Side-chain replacements in an antibody Fv modelled against an Spx/MgsR family regulator

The antibody Fv covered a largely helical surface of its target, an Spx/MgsR family RNA polymerase-binding regulatory protein from the Bacteroidota/Chlorobiota group. Two helical stretches formed most of this site, and an adjoining loop and a few strand residues completed it. All structures and outcomes reported here were computed from a structural model and, though plausible, have not been checked by experiment.

Target sequence: MLLVIGIKNCNTIQKTLKWLDEKGVEYDFRDVKKDPLSDEELHDIVSKLSLETVINKRGTKWRSLDVADKNLNDQELFDLLADNQTMIKRPVIYRDEAVLIGFDEEAFTAFLELD

Starting Fv: VH: EVQLQQSGAELVKPGASVKLSCTASGFTLTDYIIHWVKQRPEQGLEWIGRIILLYNIIKYDPKFQGKATITADTSSNTAYLQLSSLTSEDTAVYYCARWGWSNYWGQGTTLTVSS VL: DIVLTQSQKFMSTSVGDRVSVTCKASQNVYSAVAWYQQKPGQSPKALIYSASNRASGVPDRFTGSGSGTDFTLTISNVQSEDLAEYFCQQMASGVATFGGGTKLEIK

Computed backbone of the complex, before any changes:
């Protein structure tokens, strides 16, 4: 069973779910706006992918925080991400303990072991 | 097999310090958050704090600020809890734990503070 | 501090029964609740994580439900080995707290 993590009303998430539906892949969806990740769940993602990979610095939330010039260290970035989870790049997809981030059909095919 | 192996029972005098250990096997400490919990008869479970070793983030319950020091050593895959200025109120069983998608507790270390 | 209240300190039941242990949080903790079983002389054992997910090796007669502030651990078809104390735990915002516990006695 796959777990897809993101924001329900996000275009990238809707595209991801449509792709999975068309491939007949079963999944659960976790909307972080309604059910934020715990520190443990976020830590698992960032330990596997890195903070740089996980943080979406191109979105409205990052800009509204006005932190680009503050040279935040990893501890500060982790705490910021935990408190502002709309900044997590999406989708995040779990298959068992393995995790993939971002929409990429070729990567999805390999990750899900499809033809 | 995932295990958290804790150090043996301690009998110490008031005013001393003690350092308790928690060695992980079956996983790498930097991949998980390690928590410490105090349990006294009739008082239940009290969270002491936790360490996110990957980013060197340590958080304590305010009641344990100044009493407890949480550290870790990646080379030995071991987390530590140091307790200072011991009093009879520190007599308890101390657990380390890994929580999240899977939950594991160490076997506990009994600390007795007695004159 | 987030306070977790387990209103029943003791519960008594019989083998085959269905019991529910409740836990109320003083503020929204989303689904960041776990349930633990502690038998005399043992360390706590995780039953449920994230409010409703059964931990590995836990019998399916243990189920968790709830979100926000109200959480329930349900034990269906109670067995004699379920004699234990049951604790809820929350971990919202990177801080953990525990309920006061509910001791389940089996007749």
């Amino acid at each position: 069973m796959l777990l897809v993590i993101g924001i329900k009303n996000c275009n990238t998430i809707q595209k991801t779910l449509k792709w999975l539906d068309e491939k007949g892949v079963e999944y659960d969806f976790r909307d972080v706006k309604k059910d934020p990740l715990s520190d443990e769940e976020l830590h698992d993602i960032v330990s596997k992918l890195s903070l740089e990979t996980v943080i979406n610095k191109r979105g409205t939330k990052w800009r509204s925080l006005d932190v680009a010039d503050k040279n935040l260290n990893d501890q500060e970035l982790f705490d910021l991400l935990a408190d502002n989870q709309t900044m997590i790049k999406r989708p995040v997809i779990y298959r068992d303990e393995a995790v993939l981030i971002g929409f990429d059909e070729e990567a999805f095919t390999a990750f899900l072991e499809l033809d | 097999e995932v295990q958290l192996q804790q150090s043996g029972a301690e009998l110490v005098k008031p005013g001393a310090s003690v350092k308790l250990s928690c060695t992980a096997s079956g996983f790498t400490l930097t991949d998980y958050i390690i928590h410490w919990v105090k349990q006294r008869p009739e008082q239940g479970l009290e969270w002491i704090g936790r360490i996110i070793l990957l980013y060197n983030i340590i958080k304590y319950d305010p009641k344990f600020q100044g009493k407890a020091t949480i550290t870790a050593d990646t080379s030995s895959n071991t987390a530590y809890l140091q307790l200072s200025s011991l009093t009879s109120e520190d007599t308890a069983v101390y657990y380390c734990a890994r929580w999240g998608w899977s939950n594991y507790w160490g076997q506990g270390t009994t600390l007795t503070v007695s004159s | 501090d987030i306070v977790l209240t387990q209103s029943q300190k003791f519960m008594s039941t019989s083998v085959g029964d269905r019991v529910s242990v409740t836990c109320k949080a003083s503020q929204n903790v989303y689904s960041a609740v776990a349930w633990y079983q502690q038998k005399p002389g043992q360390s706590p054992k995780a039953l449920i994580y994230s409010a409703s997910n059964r931990a590995s090796g836990v019998p399916d007669r243990f189920t968790g439900s709830g979100s926000g502030t109200d959480f329930t651990l349900t034990i269906s078809n109670v067995q004699s080995e379920d004699l234990a104390e049951y604790f809820c735990q929350q971990m919202a915002s990177g801080v953990a707290t525990f309920g006061g516990g509910t001791k389940l006695e089996i007749k």

Residues were numbered sequentially along each chain, not by an antibody convention. Each trial was made from, and compared with, the best design so far, termed the reference.

Trial 1 introduced light-chain Gly94Lys in CDR-L3, where the glycine had only grazed target Asp39. The variant ranked better and became the reference. The lysine formed salt bridges with target Asp39 and Asp79, and the gain probably arose because its long, positively charged side chain could reach acidic groups on both helices.

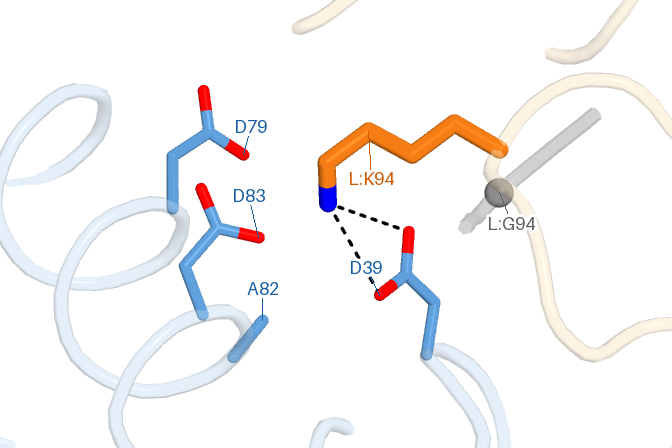
Light-chain Gly94Lys, with the old side chain in gray, the new one in orange, and target Asp39, Asp79, Ala82 and Asp83 in blue. Dashes in these pictures mark polar contacts in a single prediction; some don't hold up in repeat predictions, and the text doesn't count them.

In trial 2, heavy-chain Ile33Gln replaced a CDR-H1 residue that lay against target Asp39, Glu40 and His43. It was strongly disfavored by the calculation. The Fv could no longer be placed reliably, so no new contacts could be assigned. A flexible, polar amide may have been a poor substitute for a compact hydrocarbon resting on the helix.

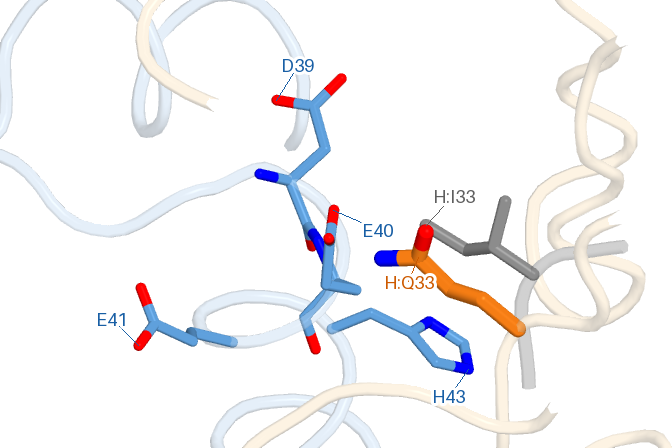
Heavy-chain Ile33Gln with target Asp39, Glu40, Glu41 and His43.

Trial 3 tested heavy-chain Tyr55Ser in CDR-H2, where the ring rested on target Val46, Leu51, Asp74 and Phe78. This variant ranked far worse. The model gave no dependable arrangement of the complex, plausibly because serine was too small and polar to cover this mostly hydrophobic patch.

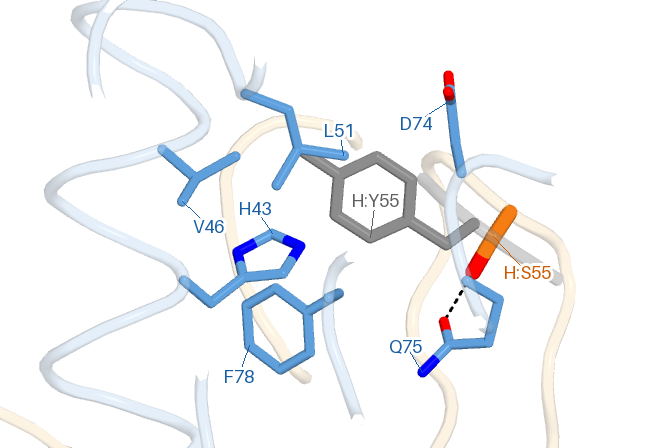
Heavy-chain Tyr55Ser with target Val46, Leu51, Asp74 and Phe78.

Light-chain Tyr30Ser, in trial 4, altered a CDR-L1 residue that leaned on target Pro36. The replacement was predicted to be deleterious. Serine made only glancing contact with target Lys34 and Asp35. Aromatic rings pack well against proline, and the loss of that pairing was the likely cost.

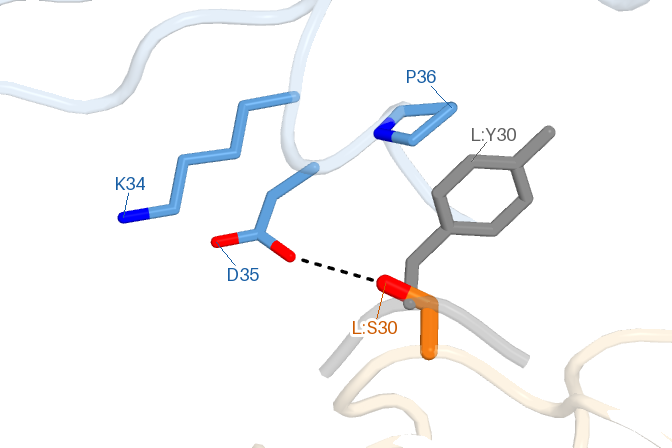
Light-chain Tyr30Ser beside target Lys34, Asp35 and Pro36.

Trial 5 made heavy-chain Trp99His in CDR-H3, at a residue in marginal contact with target Glu40. The calculation disfavored it. Histidine actually packed more closely against Glu40, so the contacts did not explain the result. The larger tryptophan may have helped support the antibody's own loop structure.

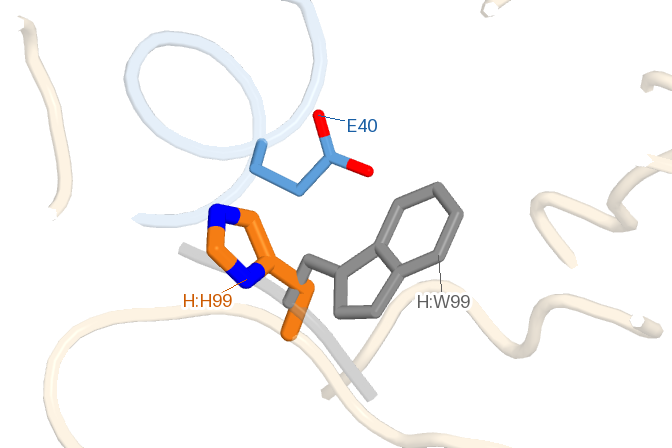
Heavy-chain Trp99His beside target Glu40.

Trial 6 combined heavy-chain Tyr32Asp and Gly100Tyr with light-chain Tyr30Phe. The two heavy-chain residues had brushed target His43 and Glu40, respectively, and the light-chain tyrosine had rested on target Pro36. The combination ranked far worse. Heavy-chain Asp32 still brushed target His43, heavy-chain Tyr100 lay against target Glu40, Glu41 and Asp44, and light-chain Phe30 covered target Lys34, Asp35 and Pro36. Elsewhere in the heavy chain, Trp101 exchanged target Glu41 for Glu97, Asp31 lost its backbone hydrogen bond to target His43, and Ile33 left target Asp39. Added bulk may have displaced existing contacts, but no single replacement could be blamed.

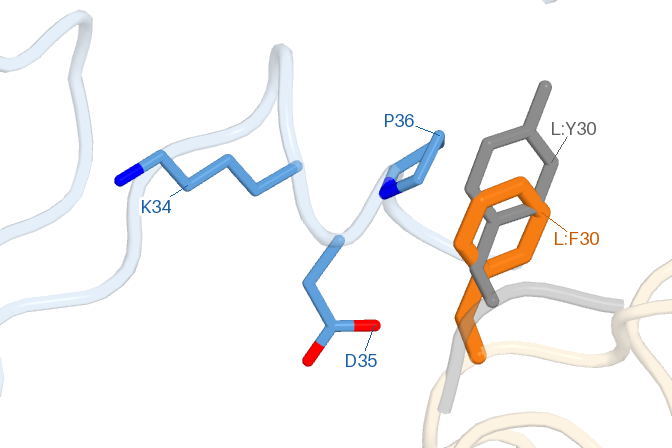
Light-chain Tyr30Phe with target Lys34, Asp35 and Pro36.

In trial 7, heavy-chain Ile57Thr changed a CDR-H2 residue packed against target Gln75 and Phe78. It was predicted to be beneficial and was carried forward. Threonine stayed against Gln75 and added a hydrogen bond to it, suggesting that a small hydroxyl-bearing residue suited the neighboring amide. Other heavy-chain contacts also changed and may have contributed: Asp31 gained a backbone hydrogen bond to target Ser47, and Trp101 reached target Ile5 and Leu37. Meanwhile, heavy-chain Arg50 lost its salt bridge with target Asp39, and heavy-chain Ile52 and Tyr55 parted from target Phe78 and Val46, respectively.

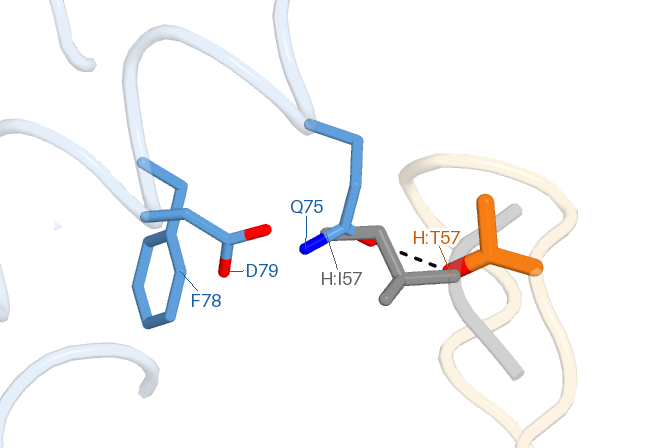
Heavy-chain Ile57Thr with target Gln75, Phe78 and Asp79.

Trial 8 examined light-chain Lys94Leu, replacing the lysine that lay along target Asp39 and formed salt bridges with it and Asp79. The variant was strongly disfavored. Leucine scarcely reached Asp39 and could form neither bridge. Together with the glycine comparison, this suggested that the position depended on positive charge more than on bulk.

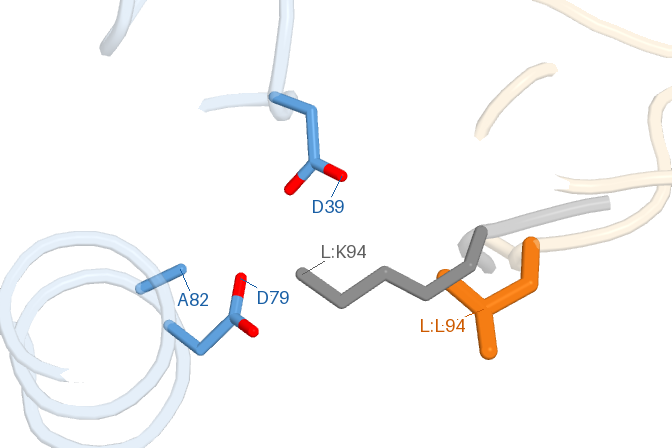
Light-chain Lys94Leu with target Asp39, Asp79 and Ala82.

Heavy-chain Ile52Asn, in trial 9, affected a CDR-H2 residue only lightly in touch with target His43 and Gln75. It ranked far worse. Asparagine kept those faint contacts, but the Fv shifted on the target, and heavy-chain Ile33 and Tyr55 lost their packing against target Asp39 and Leu51, respectively. The isoleucine may therefore have acted indirectly, by positioning its neighbors.

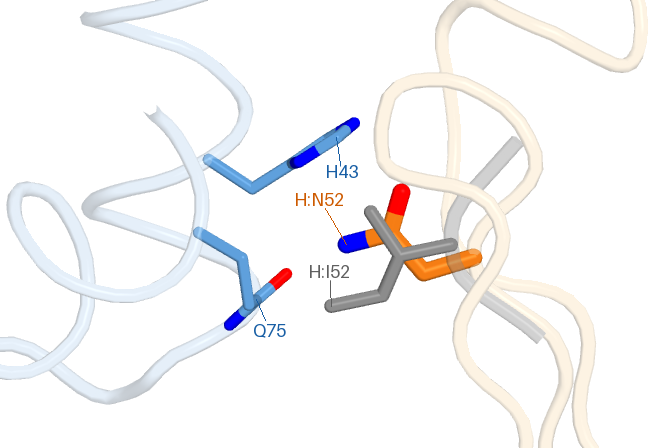
Heavy-chain Ile52Asn near target His43 and Gln75.

Trial 10 introduced heavy-chain Trp101Tyr in CDR-H3. The tryptophan sat among target Leu3, Ile5, Leu37, Glu41, Asp44 and Tyr94, with hydrogen bonds to Tyr94 and the Glu41 backbone. The predicted effect was deleterious. Tyrosine retained only the packing against Glu41 and Tyr94. In addition, heavy-chain Leu54 lost contact with target His43, and light-chain Ser31 lost its hydrogen bonds to target Asp35. The smaller ring apparently could not reproduce the reach or bonding geometry of the indole.

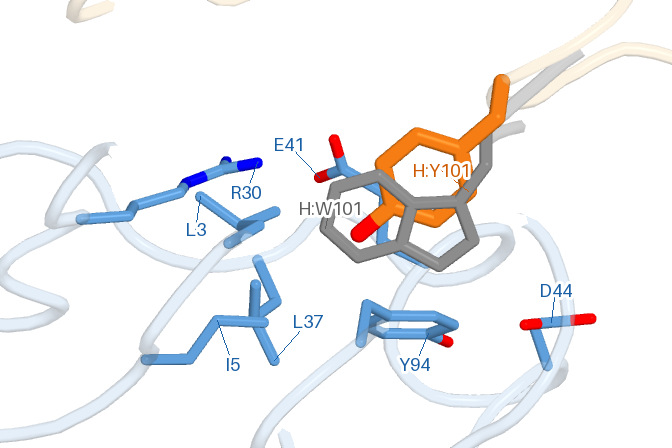
Heavy-chain Trp101Tyr among target Leu3, Ile5, Leu37, Glu41, Asp44 and Tyr94.

Trial 11 brought together heavy-chain Ile33Thr, Leu54Ser and Trp101Lys. The isoleucine had contacted target Asp39, Glu40 and His43, the leucine target His43 and Ser47, and the tryptophan the pocket just described. The calculation strongly disfavored the set. No trustworthy placement of the Fv emerged. Removing so much nonpolar surface at once was a likely cause, although the individual effects could not be separated.

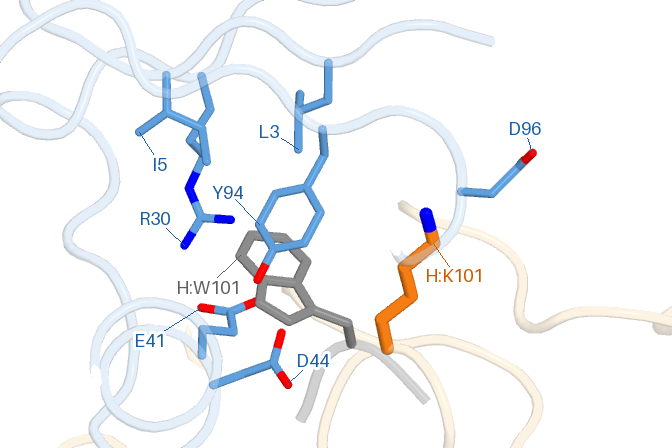
Heavy-chain Trp101Lys, with the variant superimposed on the earlier design's pose, among target Leu3, Ile5, Glu41, Asp44 and Tyr94.

In trial 12, heavy-chain His35Asn replaced a CDR-H1 residue hydrogen-bonded to target Glu40. The variant was favored by the calculation and became the reference. Asparagine preserved the hydrogen bond, and heavy-chain Arg50 regained its salt bridge with target Asp39. The smaller donor may have given the arginine room to settle.

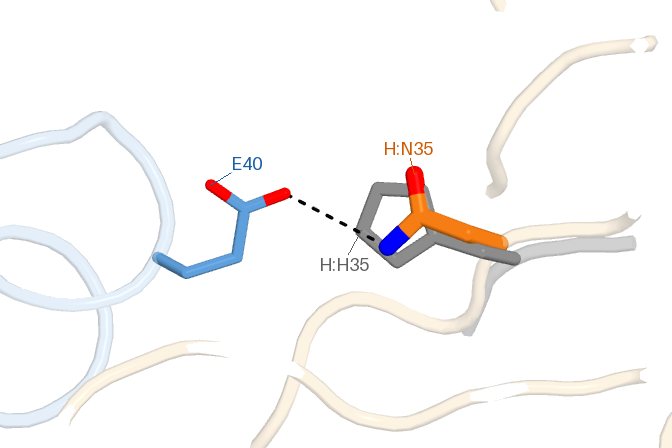
Heavy-chain His35Asn beside target Glu40.

Trial 13 changed the same partner of target Glu40 again, with heavy-chain Asn35Asp. This was predicted to be highly deleterious. Aspartate made no persistent contact with the target, heavy-chain Arg50 switched from target Asp39 to Glu40, and heavy-chain Ile33 lost its packing against Asp39. Because asparagine and aspartate are nearly the same size, the probable cause was the exchange of a hydrogen-bond donor for a negative charge facing a glutamate.

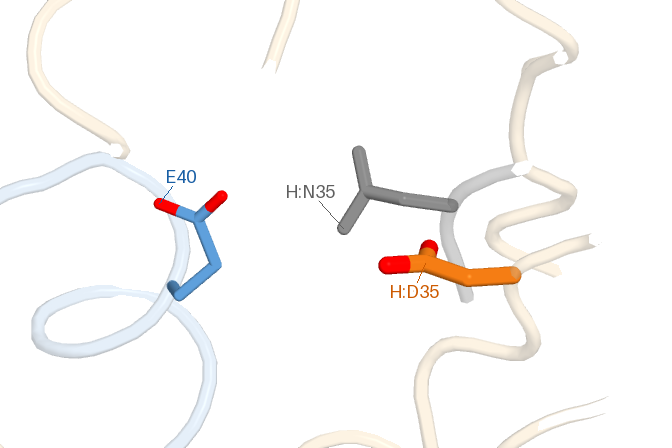
Heavy-chain Asn35Asp beside target Glu40.

Trial 14 combined heavy-chain Tyr32Met and Ile33Leu with light-chain Ser50Gly. The tyrosine had skimmed target His43 and Asp44, the isoleucine had rested on target Asp39, Glu40 and His43, and the serine had grazed target Arg30 and Glu41. The design ranked far worse. Methionine just touched His43, leucine packed only against Glu40, and glycine had no lasting contact. Heavy-chain Arg98 gained a salt bridge with target Asp44 and heavy-chain Trp99 a hydrogen bond to target Glu40, while heavy-chain Asp31 lost its backbone bond to target Ser47. The reduced packing was consistent with a need for isoleucine's shape, but the trial did not isolate that effect.

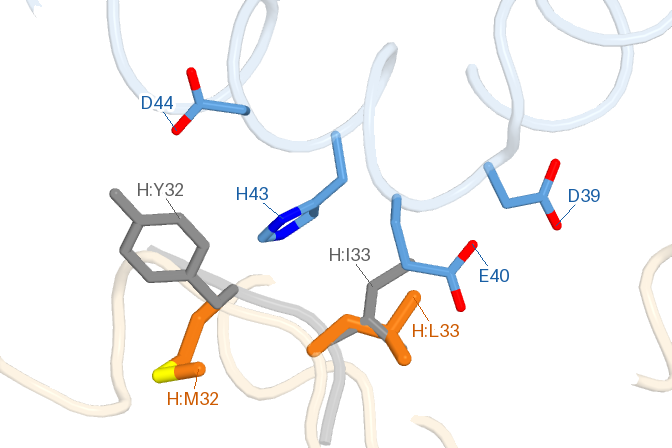
Heavy-chain Ile33Leu and Tyr32Met with target Asp39, Glu40, His43 and Asp44.

Heavy-chain Trp101Asn, in trial 15, replaced the indole lodged among target Leu3, Ile5, Leu37, Glu41, Asp44 and Tyr94. It was heavily disfavored. Asparagine made only slight contact with Glu41 and Tyr94. The penalty was more severe than with tyrosine, suggesting that the cost grew as less of the pocket was filled.

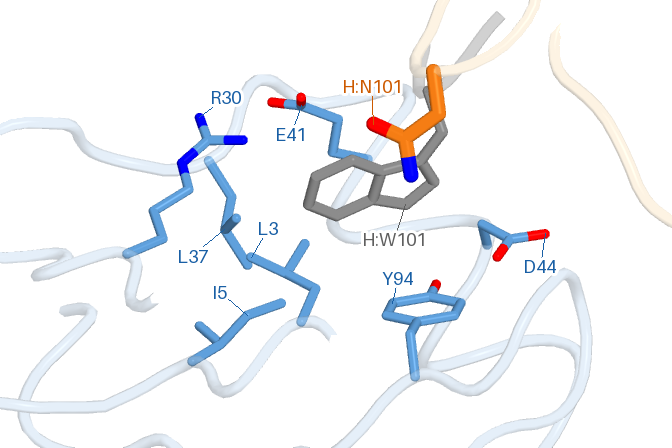
Heavy-chain Trp101Asn among target Leu3, Ile5, Leu37, Glu41, Asp44 and Tyr94.

Trial 16 tested heavy-chain Asp31Glu, at a CDR-H1 residue whose backbone was hydrogen-bonded to target His43 and Ser47. The replacement was predicted to be about neutral and was not retained. Glutamate made the same bonds, presumably because main-chain contacts depended little on side-chain length.

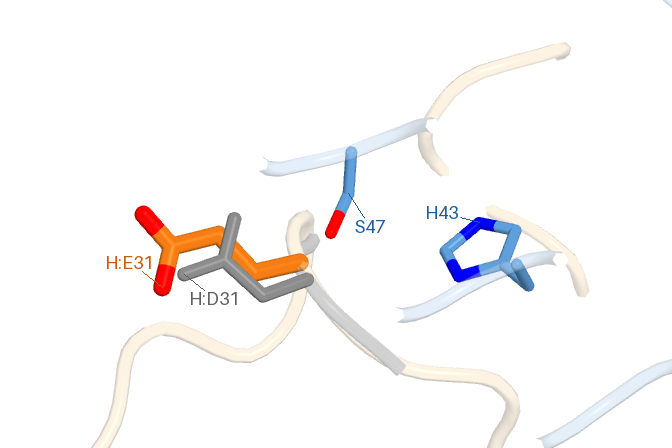
Heavy-chain Asp31Glu with target His43 and Ser47.

In trial 17, heavy-chain Thr57Ile restored the starting residue where threonine had packed against and hydrogen-bonded to target Gln75. The reversion ranked worse. Isoleucine kept the packing without the hydrogen bond, and heavy-chain Trp101 lost its bond to the backbone of target Glu41. This supported the inference from trial 7 that the hydroxyl was useful.

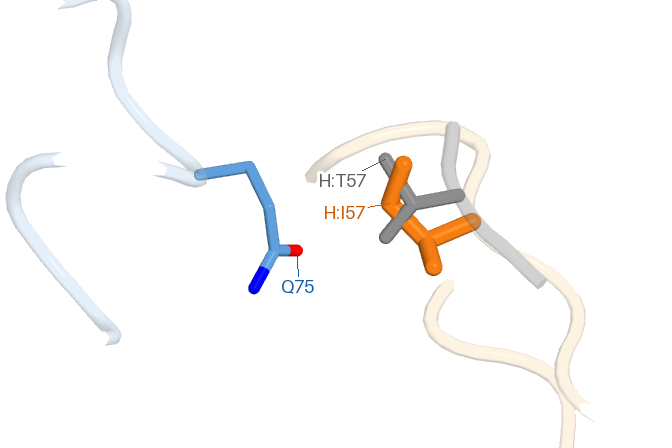
Heavy-chain Thr57Ile beside target Gln75.

Trial 18 joined heavy-chain Tyr55Phe with light-chain Tyr30Phe and Ala92Lys. The heavy-chain tyrosine had covered target Leu51, Asp74, Gln75 and Phe78, the light-chain tyrosine had rested on target Pro36, and the alanine had no stable target contact. The calculation favored the combination, and all three replacements were kept. Both phenylalanines preserved the packing of the tyrosines, suggesting that the hydroxyls were dispensable, while the lysine found no steady partner. Hydrogen bonds were lost from the heavy-chain Asp31 backbone to target Ser47, from heavy-chain Asn35 to target Glu40, and from heavy-chain Trp101 to the target Glu41 backbone. The contacts thus did not explain the gain, and no one replacement could be credited.

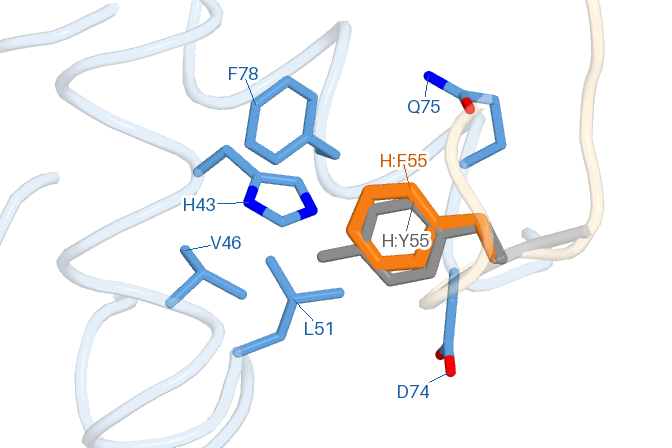
Heavy-chain Tyr55Phe with target Leu51, Asp74, Gln75 and Phe78.

The design from trial 18 was the best overall. It ranked far better than the starting Fv, and its interface was predicted with confidence. It carried heavy-chain His35Asn, Tyr55Phe and Ile57Thr, and light-chain Tyr30Phe, Ala92Lys and Gly94Lys.

Final Fv: VH: EVQLQQSGAELVKPGASVKLSCTASGFTLTDYIINWVKQRPEQGLEWIGRIILLFNTIKYDPKFQGKATITADTSSNTAYLQLSSLTSEDTAVYYCARWGWSNYWGQGTTLTVSS VL: DIVLTQSQKFMSTSVGDRVSVTCKASQNVFSAVAWYQQKPGQSPKALIYSASNRASGVPDRFTGSGSGTDFTLTISNVQSEDLAEYFCQQMKSKVATFGGGTKLEIK

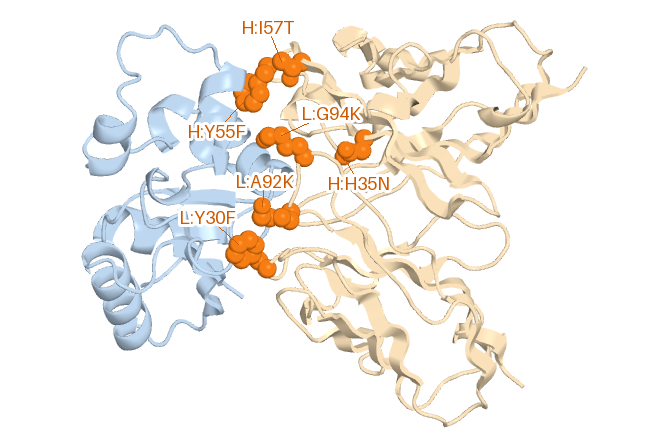
The whole final complex, with the target in pale blue, the Fv in pale orange, and side chains that differ from the start as orange spheres.

Taken together, the predictions favored a binder that paired nonpolar anchors with partners for the target's acidic and polar groups. The heavy-chain anchors were tryptophan at 101 in the pocket beside target Tyr94, isoleucine at 33 against target Asp39, Glu40 and His43, and an aromatic ring at 55 over target Leu51 and Phe78. Another ring at light-chain 30 covered target Pro36. The preferred polar residues were lysine at light-chain 94 for target Asp39 and Asp79, threonine at heavy-chain 57 for target Gln75, and neutral asparagine at heavy-chain 35 near target Glu40, although that residue's hydrogen bond did not persist in the final design. The predictions disfavored replacing the anchors with smaller or more polar residues, removing the charge at light-chain 94, and placing an acid at heavy-chain 35. They also favored retaining heavy-chain Ile52 and Trp99, even though both made little direct contact with the target.